# Designing a minibinder for GsiA

GsiA is the ATP-binding protein of a bacterial glutathione importer.

Target sequence: MLEVRNVKKHFPLMKGSLMKRRVGTVKAVDGVSFDIREGECFSIVGESGCGKTTTLLEIMEFSKKTDGEILINGVSTQDHKSVSEILELRKNQQMVFQDPTGALDPRFTVYEILAEPLENQGMKRPDIKKRVVELMKIVGLQPDHVNRFPNQFSGGQRQRIGIARALAVNPKLVVLDEPVSALDVSVQAGVINLLEELRASLGLSYLMVAHDLAVIRHASDRVAVMYLGRIVEIGHVDQVFDNPIHPYTKALLSAIPVPDPEVEAKRQRIMLDGDLPTPVNAPVGCGFSSRCPIFKLLPEDKQKRCLEEKPEVITLDGEDHGYACYYPDGADLPDVALESVS

Starting binder, 91 residues in three helices: MSKAELKAELEELRKEAYKIYFEFFRYLEKYYGKKFTKEEAEILKRDAEILVSKIDELANKVDLNSMIEAQLLVEALNYFLQRLKEIEKEN

A model of the two together, with the target as the first chain:
């Protein structure tokens, strides 16, 4: 469905108003690779500023990538040259934004909003009317409400209208940018359940970006954990959530309470040290080094390796589960090993 | 303005940038379907240029992480403006 191959987005950090000068390089996305399979929900999770939104912008071609390749159904986005190829790419790939107000012009009725992409593709008016009614039903809204304006709907209903607009042209891939984060907690589950029903019934694939770990665990087949523009862990959601390997992933997931009291009593909550880092002038190696609890326990030669050598994602034998850390077992280092460092 | 007021203003500008990203999406659909008018394209270019200017001014007044986010928004808007110029040149 979708292939992302070593995608990078680097830009100069500029300071000043009249004589702007370069004060560093921002590596917003720094060699990200993953795929999305047909019918799959693939999710990207990470702290704010980790590069997950930038990755979406590269995939949607809203931002020019510095390097790498993106293929949609085996066709490189760099190779499309004709109007028909661009229109077909656009038809197959649609986006749902975090805030639907940008997609829902308040001056237009819901009918007009849903009809617009169909009109742009040359669909005849009787077929447009049928499709708009169908779209309302698909997203769980009343078809006789199509002549209402967006402000006559709740936030959850407006998000459902935004989803309906994205589905109008029968896409194969839907990109979800924080699809429920602007909604009250009470309505989030309904929208997530709708998205799951639509994926199954319409055969859709999803790329979802979110920060809420409960949403990711519930909705995803596979997940990539991003940190400072790189994937640090990737795999089936259950493998990553139940058996995290990368120190960042362990810390990120340690904040989630476990309902089993025996497991919860044994659970260690990992507190991250230091301020939230930026992707400016990050070390060539592991960007998590400054906050990594294992880094402080490593001997100096291993600390140097973490700072100077980029860890690649390696996979566990016989599994899709991969991680990018040289010393993940360091969290279990024996006290004797720590005493030998001086 | 306080730092909290500056961050709130940046958040509003981010919302405006997302509207322009969506309009760019619509522009591609309309342009290749030959329904997007030159007037609509000029309005969108002007709105994007104004938004770039507002974000650039604010970016120098916020903390480093917010400045990075602001410059990423500007990068995307400038790419959109470049794509519009290239499309107009082809036609």
């Amino acid at each position: 469905m979708l292939e992302v191959r070593n995608v990078k987005k680097h830009f100069p950090l500029m300071k000043g108003s009249l004589m702007k000068r370069r004060v560093g390089t921002v590596k917003a996305v720094d060699g990200v690779s993953f795929d999305i399979r047909e019918g799959e929900c693939f999710s990207i999770v990470g702290e704010s500023g980790c590069g997950k939104t930038t990755t979406l912008l590269e995939i949607m071609e809203f931002s020019k990538k510095t390097d790498g390749e993106i293929l949609i159904n085996g066709v490189s986005t760099q190779d499309h040259k004709s109007v028909s190829e661009i229109l077909e790419l656009r038809k197959n790939q649609q986006m749902v934004f975090q805030d639907p107000t940008g997609a829902l012009d308040p001056r237009f009725t819901v009918y007009e909003i849903l009809a617009e992409p169909l009109e742009n593709q040359g669909m005849k008016r009787p077929d447009i009317k049928k499709r708009v009614v169908e779209l309302m039903k698909i997203v769980g809204l009343q078809p006789d409400h199509v002549n209402r304006f967006p402000n006559q709907f709740s936030g959850g209903q407006r998000q459902r209208i935004g989803i309906a607009r994205a589905l109008a042209v029968n896409p194969k891939l839907v990109v979800l940018d924080e699809p429920v984060s602007a909604l009250d907690v009470s309505v989030q589950a309904g929208v997530i359940n709708l998205l799951e029903e639509l994926r199954a019934s319409l055969g859709l694939s999803y790329l979802m970006v979110a920060h809420d770990l409960a949403v990711i665990r519930h909705a995803s087949d596979r997940v990539a954990v991003m940190y400072l523009g790189r994937i640090v862990e990737i795999g089936h959601v259950d493998q990553v959530f139940d058996n995290p390997i990368h120190p960042y992933t362990k810390a990120l997931l340690s904040a989630i309470p476990v309902p089993d009291p025996e497991v919860e009593a044994k659970r260690q909550r990992i507190m991250l040290d230091g301020d939230l880092p930026t992707p400016v002038n990050a070390p060539v190696g592991c960007g998590f080094s400054s906050r990594c609890p294992i880094f402080k326990l490593l001997p100096e030669d291993k600390q140097k390796r973490c700072l100077e050598e980029k860890p690649e994602v390696i996979t566990l034998d016989g599994e899709d589960h991969g991680y990018a850390c040289y010393y993940p077992d360091g969290a279990d280092l024996p006290d004797v090993a720590l005493e030998s460092v001086s | 303005m306080s730092k909290a007021e500056l961050k709130a203003e940046l958040e509003e500008l981010r919302k405006e940038a997302y509207k322009i990203y969506f309009e760019f999406f619509r522009y591609l659909e309309k342009y290749y379907g030959k329904k997007f008018t030159k007037e609509e394209a000029e309005i969108l270019k002007r709105d994007a240029e104004i938004l770039v200017s507002k974000i650039d001014e604010l970016a120098n007044k916020v903390d480093l992480n917010s400045m990075i986010e602001a410059q990423l928004l500007v990068e995307a808007l400038n790419y959109f403006l470049q794509r519009l110029k290239e499309i107009e040149k082809e036609n």

The target site combines nonpolar side chains, including Phe11, Leu13, Phe62 and Phe97, with charged ones such as Glu116 and Arg165. All structures and binding effects here are computed, not measured, and may be mistaken.

Each variant is made from, and compared with, the current top design, called the reference. Changes always refer to the binder.

## Variant 1

Problem: What follows from Phe22→Met, Leu28→Phe, Lys35→Glu and Glu75→Tyr?

Solution: The variant ranks worse. In helix 1, Met22 lacks phenylalanine's contact with target Arg165. Tyr75 trades a salt bridge to target Lys9 for a backbone hydrogen bond, while loop residue Glu35 brings negative charge near target Glu119. Poorer charge pairing may contribute.

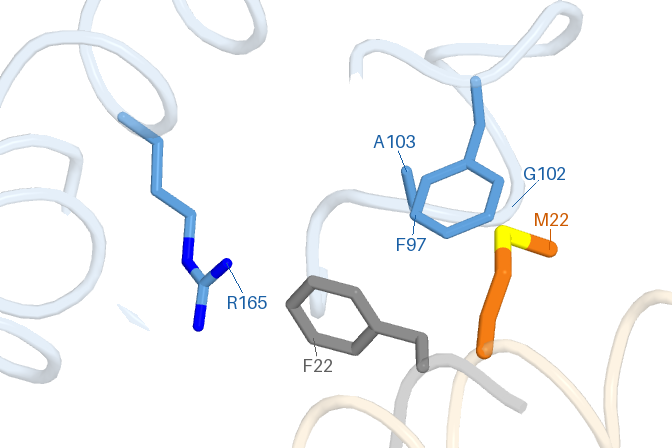
Phe22→Met beside target Phe97 and Arg165, with the old side chain gray, the new orange and target residues blue. In every panel, a dashed line is a polar contact in that particular model; some don't hold up in repeat predictions, and the text doesn't count them.

## Variant 2

Problem: How do Glu23→Asn, Phe25→Ser, Lys35→Arg and Gln71→Asn fare?

Solution: The ranking hardly moves, and the reference stays. The binder docks differently: Ser25 loses the ring's contacts with target Phe62 and Gln94, and Asn71 touches target Leu13 instead of hydrogen-bonding to Met14. The contacts do not explain why these losses are tolerated.

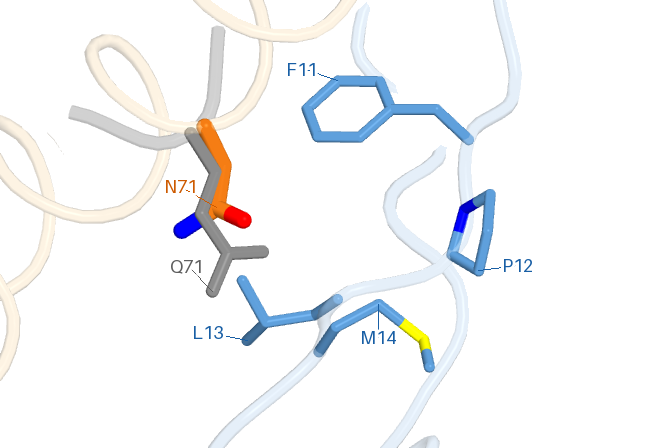
Gln71→Asn beside target Phe11, Leu13 and Met14.

## Variant 3

Problem: What happens with Phe22→Ala, Tyr32→Trp and Ile68→Gly?

Solution: Predicted binding is about the same, and nothing is kept. Ala22 still touches target Phe97 and Gly102, while Gly68 gives up most of isoleucine's packing. Trp32 reaches target Lys91 and binder Tyr18 meets target Thr53, possibly compensating.

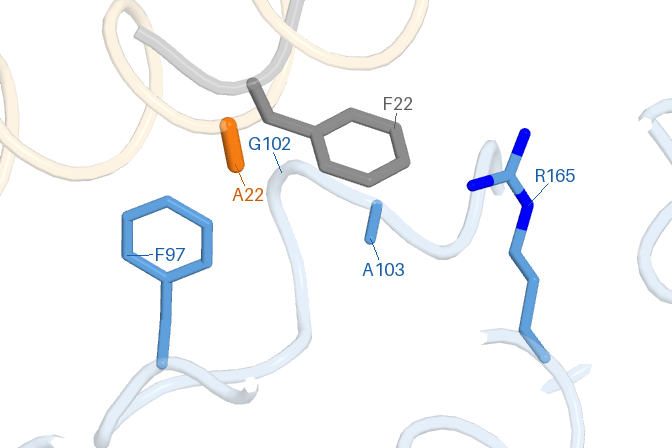
Phe22→Ala beside target Phe97, Gly102 and Arg165.

## Variant 4

Problem: Where do Tyr32→Leu, Glu69→Asp and Gln71→Asn lead?

Solution: This variant ranks far better and becomes the reference. In helix 3, the shorter Asn71 keeps the hydrogen bond to the target's Met14 backbone and settles against Phe11 and Leu13. Leu32 retains target Leu87 and may make room for binder Tyr31, which now engages target Val83 and Ser84. Asp69 makes no lasting contact. No single change can be credited, and Asn71 also appeared in the neutral variant 2.

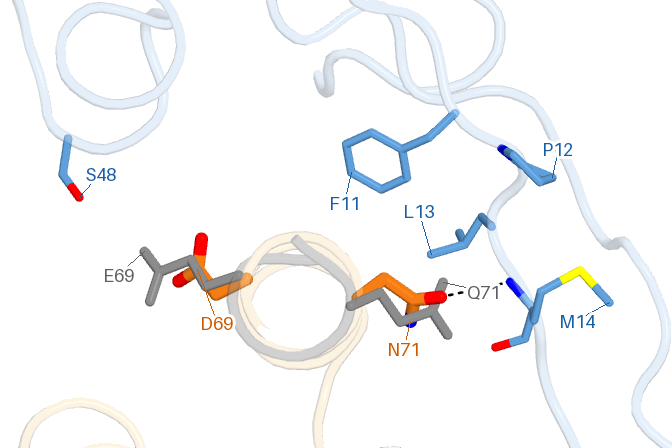
Gln71→Asn and Glu69→Asp with target Phe11, Leu13, Met14 and Ser48.

## Variant 5

Problem: What do Leu28→Ile, Tyr31→Phe, Ile68→Lys and Ala76→Arg do?

Solution: They are predicted to impair binding greatly. Phe31 lacks the hydroxyl for bonding to target Ser84 and leaves the interface. Lys68 abandons target Leu13, Val26, Pro279 and Val280, a nonpolar patch probably unsuited to charge, and the binder shifts.

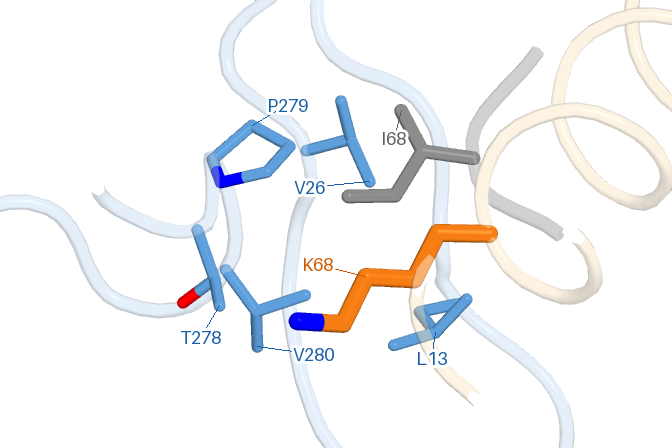
Ile68→Lys with target Leu13, Val26 and Val280.

## Variant 6

Problem: How does the calculation treat Lys35→Arg, Asp56→Asn and Ile68→Val?

Solution: It shows no clear preference, so the reference stands. Arg35 gains a salt bridge to target Glu119, Asn56 loses one to target Lys20, and the smaller Val68 holds only target Leu13 and Val26. Gains and losses may cancel.

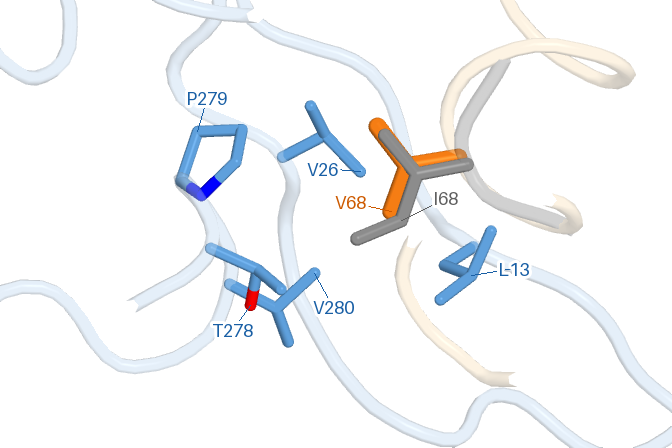
Ile68→Val with target Leu13, Val26 and Val280.

## Variant 7

Problem: What is the effect of Phe22→Thr, Met67→Ile and Ile68→Leu?

Solution: Affinity is expected to fall. Thr22 leaves the patch around target Phe97, and Ile67 releases target Leu13, although Leu68 keeps most contacts. Because alanine was tolerated at position 22, ring loss alone seems insufficient. The binder also moves, separating its Arg26 from target Glu116.

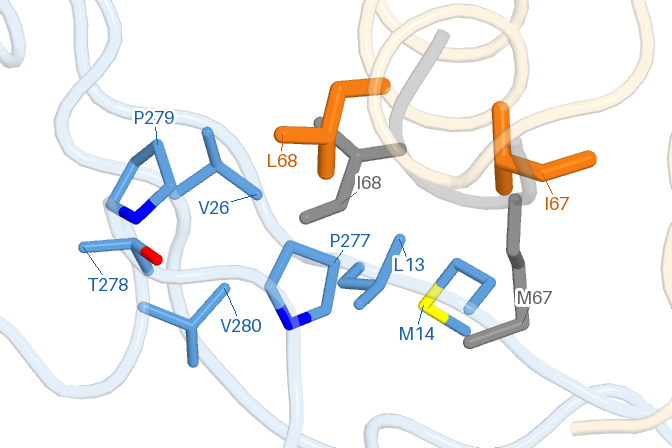
Ile68→Leu and Met67→Ile with target Leu13, Val26 and Pro279.

## Variant 8

Problem: How do Leu32→Phe, Gly33→Ala, Tyr79→Leu and Arg83→Ile compare with the reference?

Solution: The calculation disfavors them. In helix 3, Leu79 still lies along target residues 62–64, but neither it nor Ile83 can replace the hydrogen bond and salt bridge to target Glu61. Phe32 exchanges target Leu87 for Glu88 and Lys91, apparently without offsetting that loss.

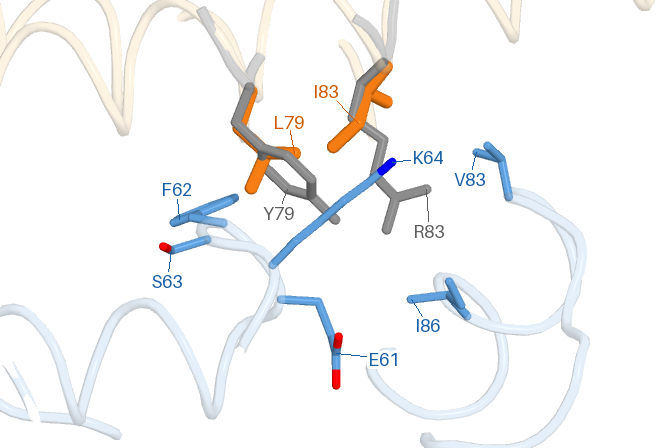
Tyr79→Leu and Arg83→Ile with target Glu61, Phe62 and Val83.

## Variant 9

Problem: What comes of Lys19→Ala, Lys30→Arg and Asp56→Arg?

Solution: The design ranks far worse. Arg30 preserves the charge but loses the salt bridge to target Glu116, suggesting that geometry matters. In helix 2, Arg56 reverses the charge that paired with target Lys20. Ala19 only grazes target Gly102.

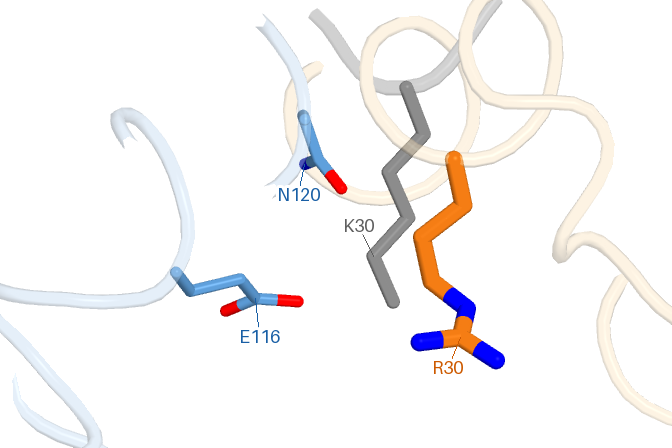
Lys30→Arg with target Glu116 and Asn120.

## Variant 10

Problem: What would you expect from Phe25→His, Asn65→Asp and Ile68→Leu?

Solution: They are strongly disfavored by the calculation. The binder sits differently, and the more polar His25 loses target Phe62 and Gln94, although Asp65 hydrogen-bonds to target Ser48. Ser25 lost the same contacts without an overall penalty, so the cause remains uncertain.

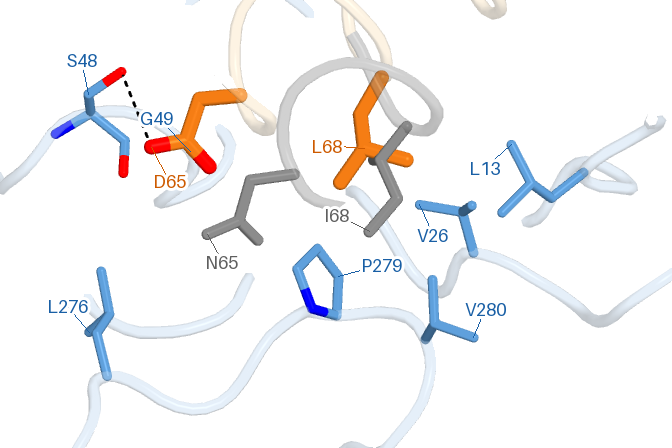
Ile68→Leu and Asn65→Asp with target Leu13, Ser48 and Val280.

## Variant 11

Problem: How do Phe22→Gln, Arg26→Asn, Glu29→Ser and Met67→Asn affect the design?

Solution: They are expected to reduce affinity sharply. Helix 1 loses the salt bridges from Arg26 to target Glu116 and from Glu29 to target Arg165. A hydrogen bond from Asn26 to that arginine seems a poor substitute. Gln22 retains some packing, while polar Asn67 scarcely reaches target Leu13.

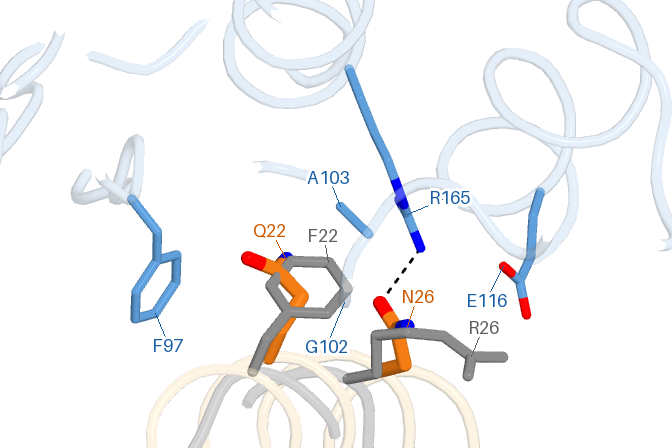
Phe22→Gln and Arg26→Asn with target Phe97, Glu116 and Arg165.

## Variant 12

Problem: What results from Arg26→Pro, Leu64→Val, Phe80→Ser and Arg83→Met?

Solution: The set is predicted to impair binding. Replacing the arginines removes salt bridges to target Glu116 and Glu61, and Ser80 loses the aromatic contact with target Phe62. Proline may also distort helix 1, and the binder adopts another placement.

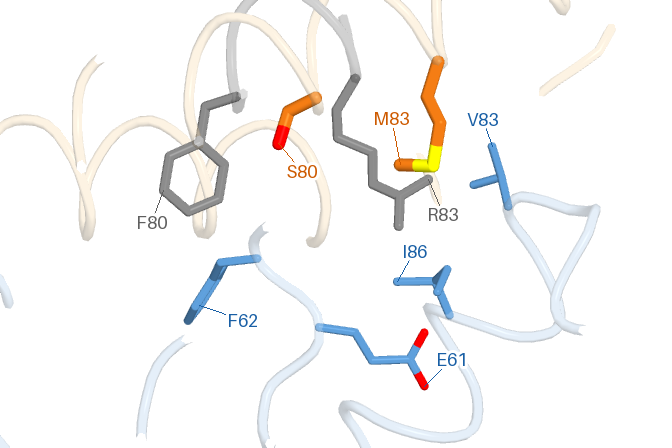
Arg83→Met and Phe80→Ser with target Glu61, Phe62 and Ile86.

## Variant 13

Problem: Where do Tyr27→Phe, Asp56→Asn, Asn65→His and Ala76→Asn rank?

Solution: They rank better, giving a new reference. Where Ala76 only brushed target Phe62, Asn76 offers an amide that hydrogen-bonds to target Ser63. His65 bonds to the target's Leu276 backbone and rests against Thr278. Asn56 holds target Lys20 through a hydrogen bond, and Phe27 stays off the interface. The added polar contacts plausibly help, though none is tested alone.

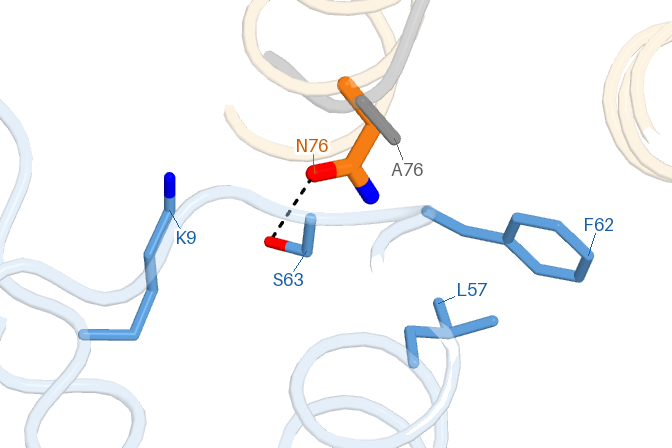
Ala76→Asn beside target Phe62 and Ser63.

## Variant 14

Problem: What happens after Phe22→Leu, Leu28→Tyr, Asn76→Met and Phe80→Met?

Solution: The variant ranks worse. Met76 gives up the hydrogen bond to target Ser63, Met80 leaves target Phe62, and Leu22 loses target Gly102 and Arg165. The binder shifts, with Tyr28 meeting target Arg90. Lost polar and aromatic contacts may both matter.

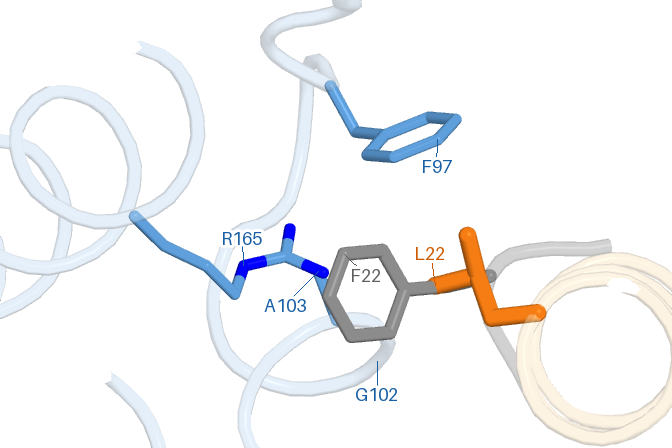
Phe22→Leu with target Phe97, Ala103 and Arg165.

## Variant 15

Problem: How do Met67→Leu, Ile68→Val and Gln82→Glu fare?

Solution: Expected affinity is essentially unchanged, and the reference remains. Leu67 and Val68 both still cover target Leu13, probably because they stay nonpolar. Glu82, like the glutamine before it, merely skims target Lys64.

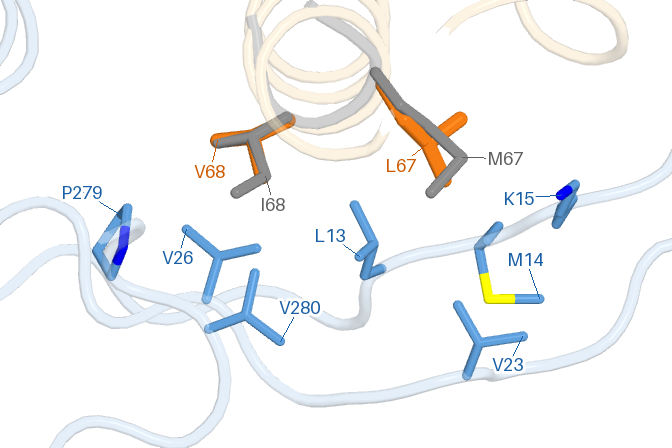
Ile68→Val and Met67→Leu with target Leu13, Lys15 and Val26.

## The resulting design

Variant 13, which also carries the changes of variant 4, is the best overall. It ranks far better than the start, with a confidently predicted interface.

Final sequence: MSKAELKAELEELRKEAYKIYFEFFRFLEKYLGKKFTKEEAEILKRDAEILVSKINELANKVDLHSMIDANLLVENLNYFLQRLKEIEKEN

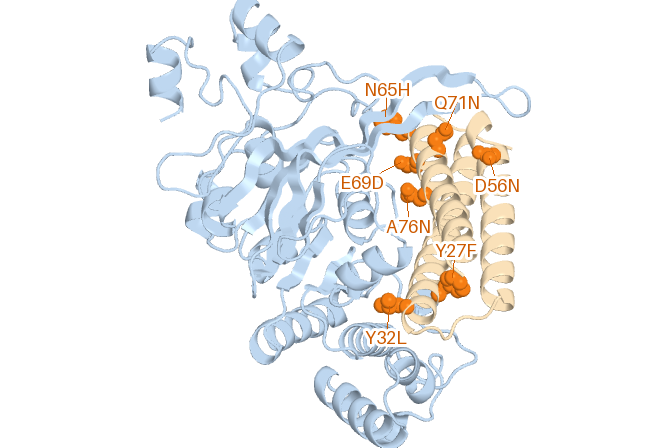
The final complex, with the target pale blue, the binder pale orange and side chains that differ from the start as orange spheres.

## What GsiA wants from a binder

Because changes came in groups, these preferences are inferences. On helix 1, the predictions favor nonpolar packing beside matched charges. Phe22 covers target Phe97, Phe25 meets target Phe62, and Leu28, Tyr31 and Leu32 gather at target Leu87. Arg26 and Lys30 pair with target Glu116, and Glu29 with target Arg165. Neither phenylalanine appears indispensable, but no variant replacing one ranks better.

On helix 3, they favor nonpolar side chains at 67 and 68 against target Leu13, with isoleucine or valine at 68, and an aromatic ring at 80. Hydrogen-bonding groups suit the target's loops and exposed backbone: His65 for target Leu276, Asn71 for target Met14, Asn76 for target Ser63, and Tyr79 and Arg83 for target Glu61.

The predictions disfavor combinations that put lysine or leucine at 68, place arginine opposite target Lys20, break helix 1's salt bridges or leave target Glu61 without polar partners.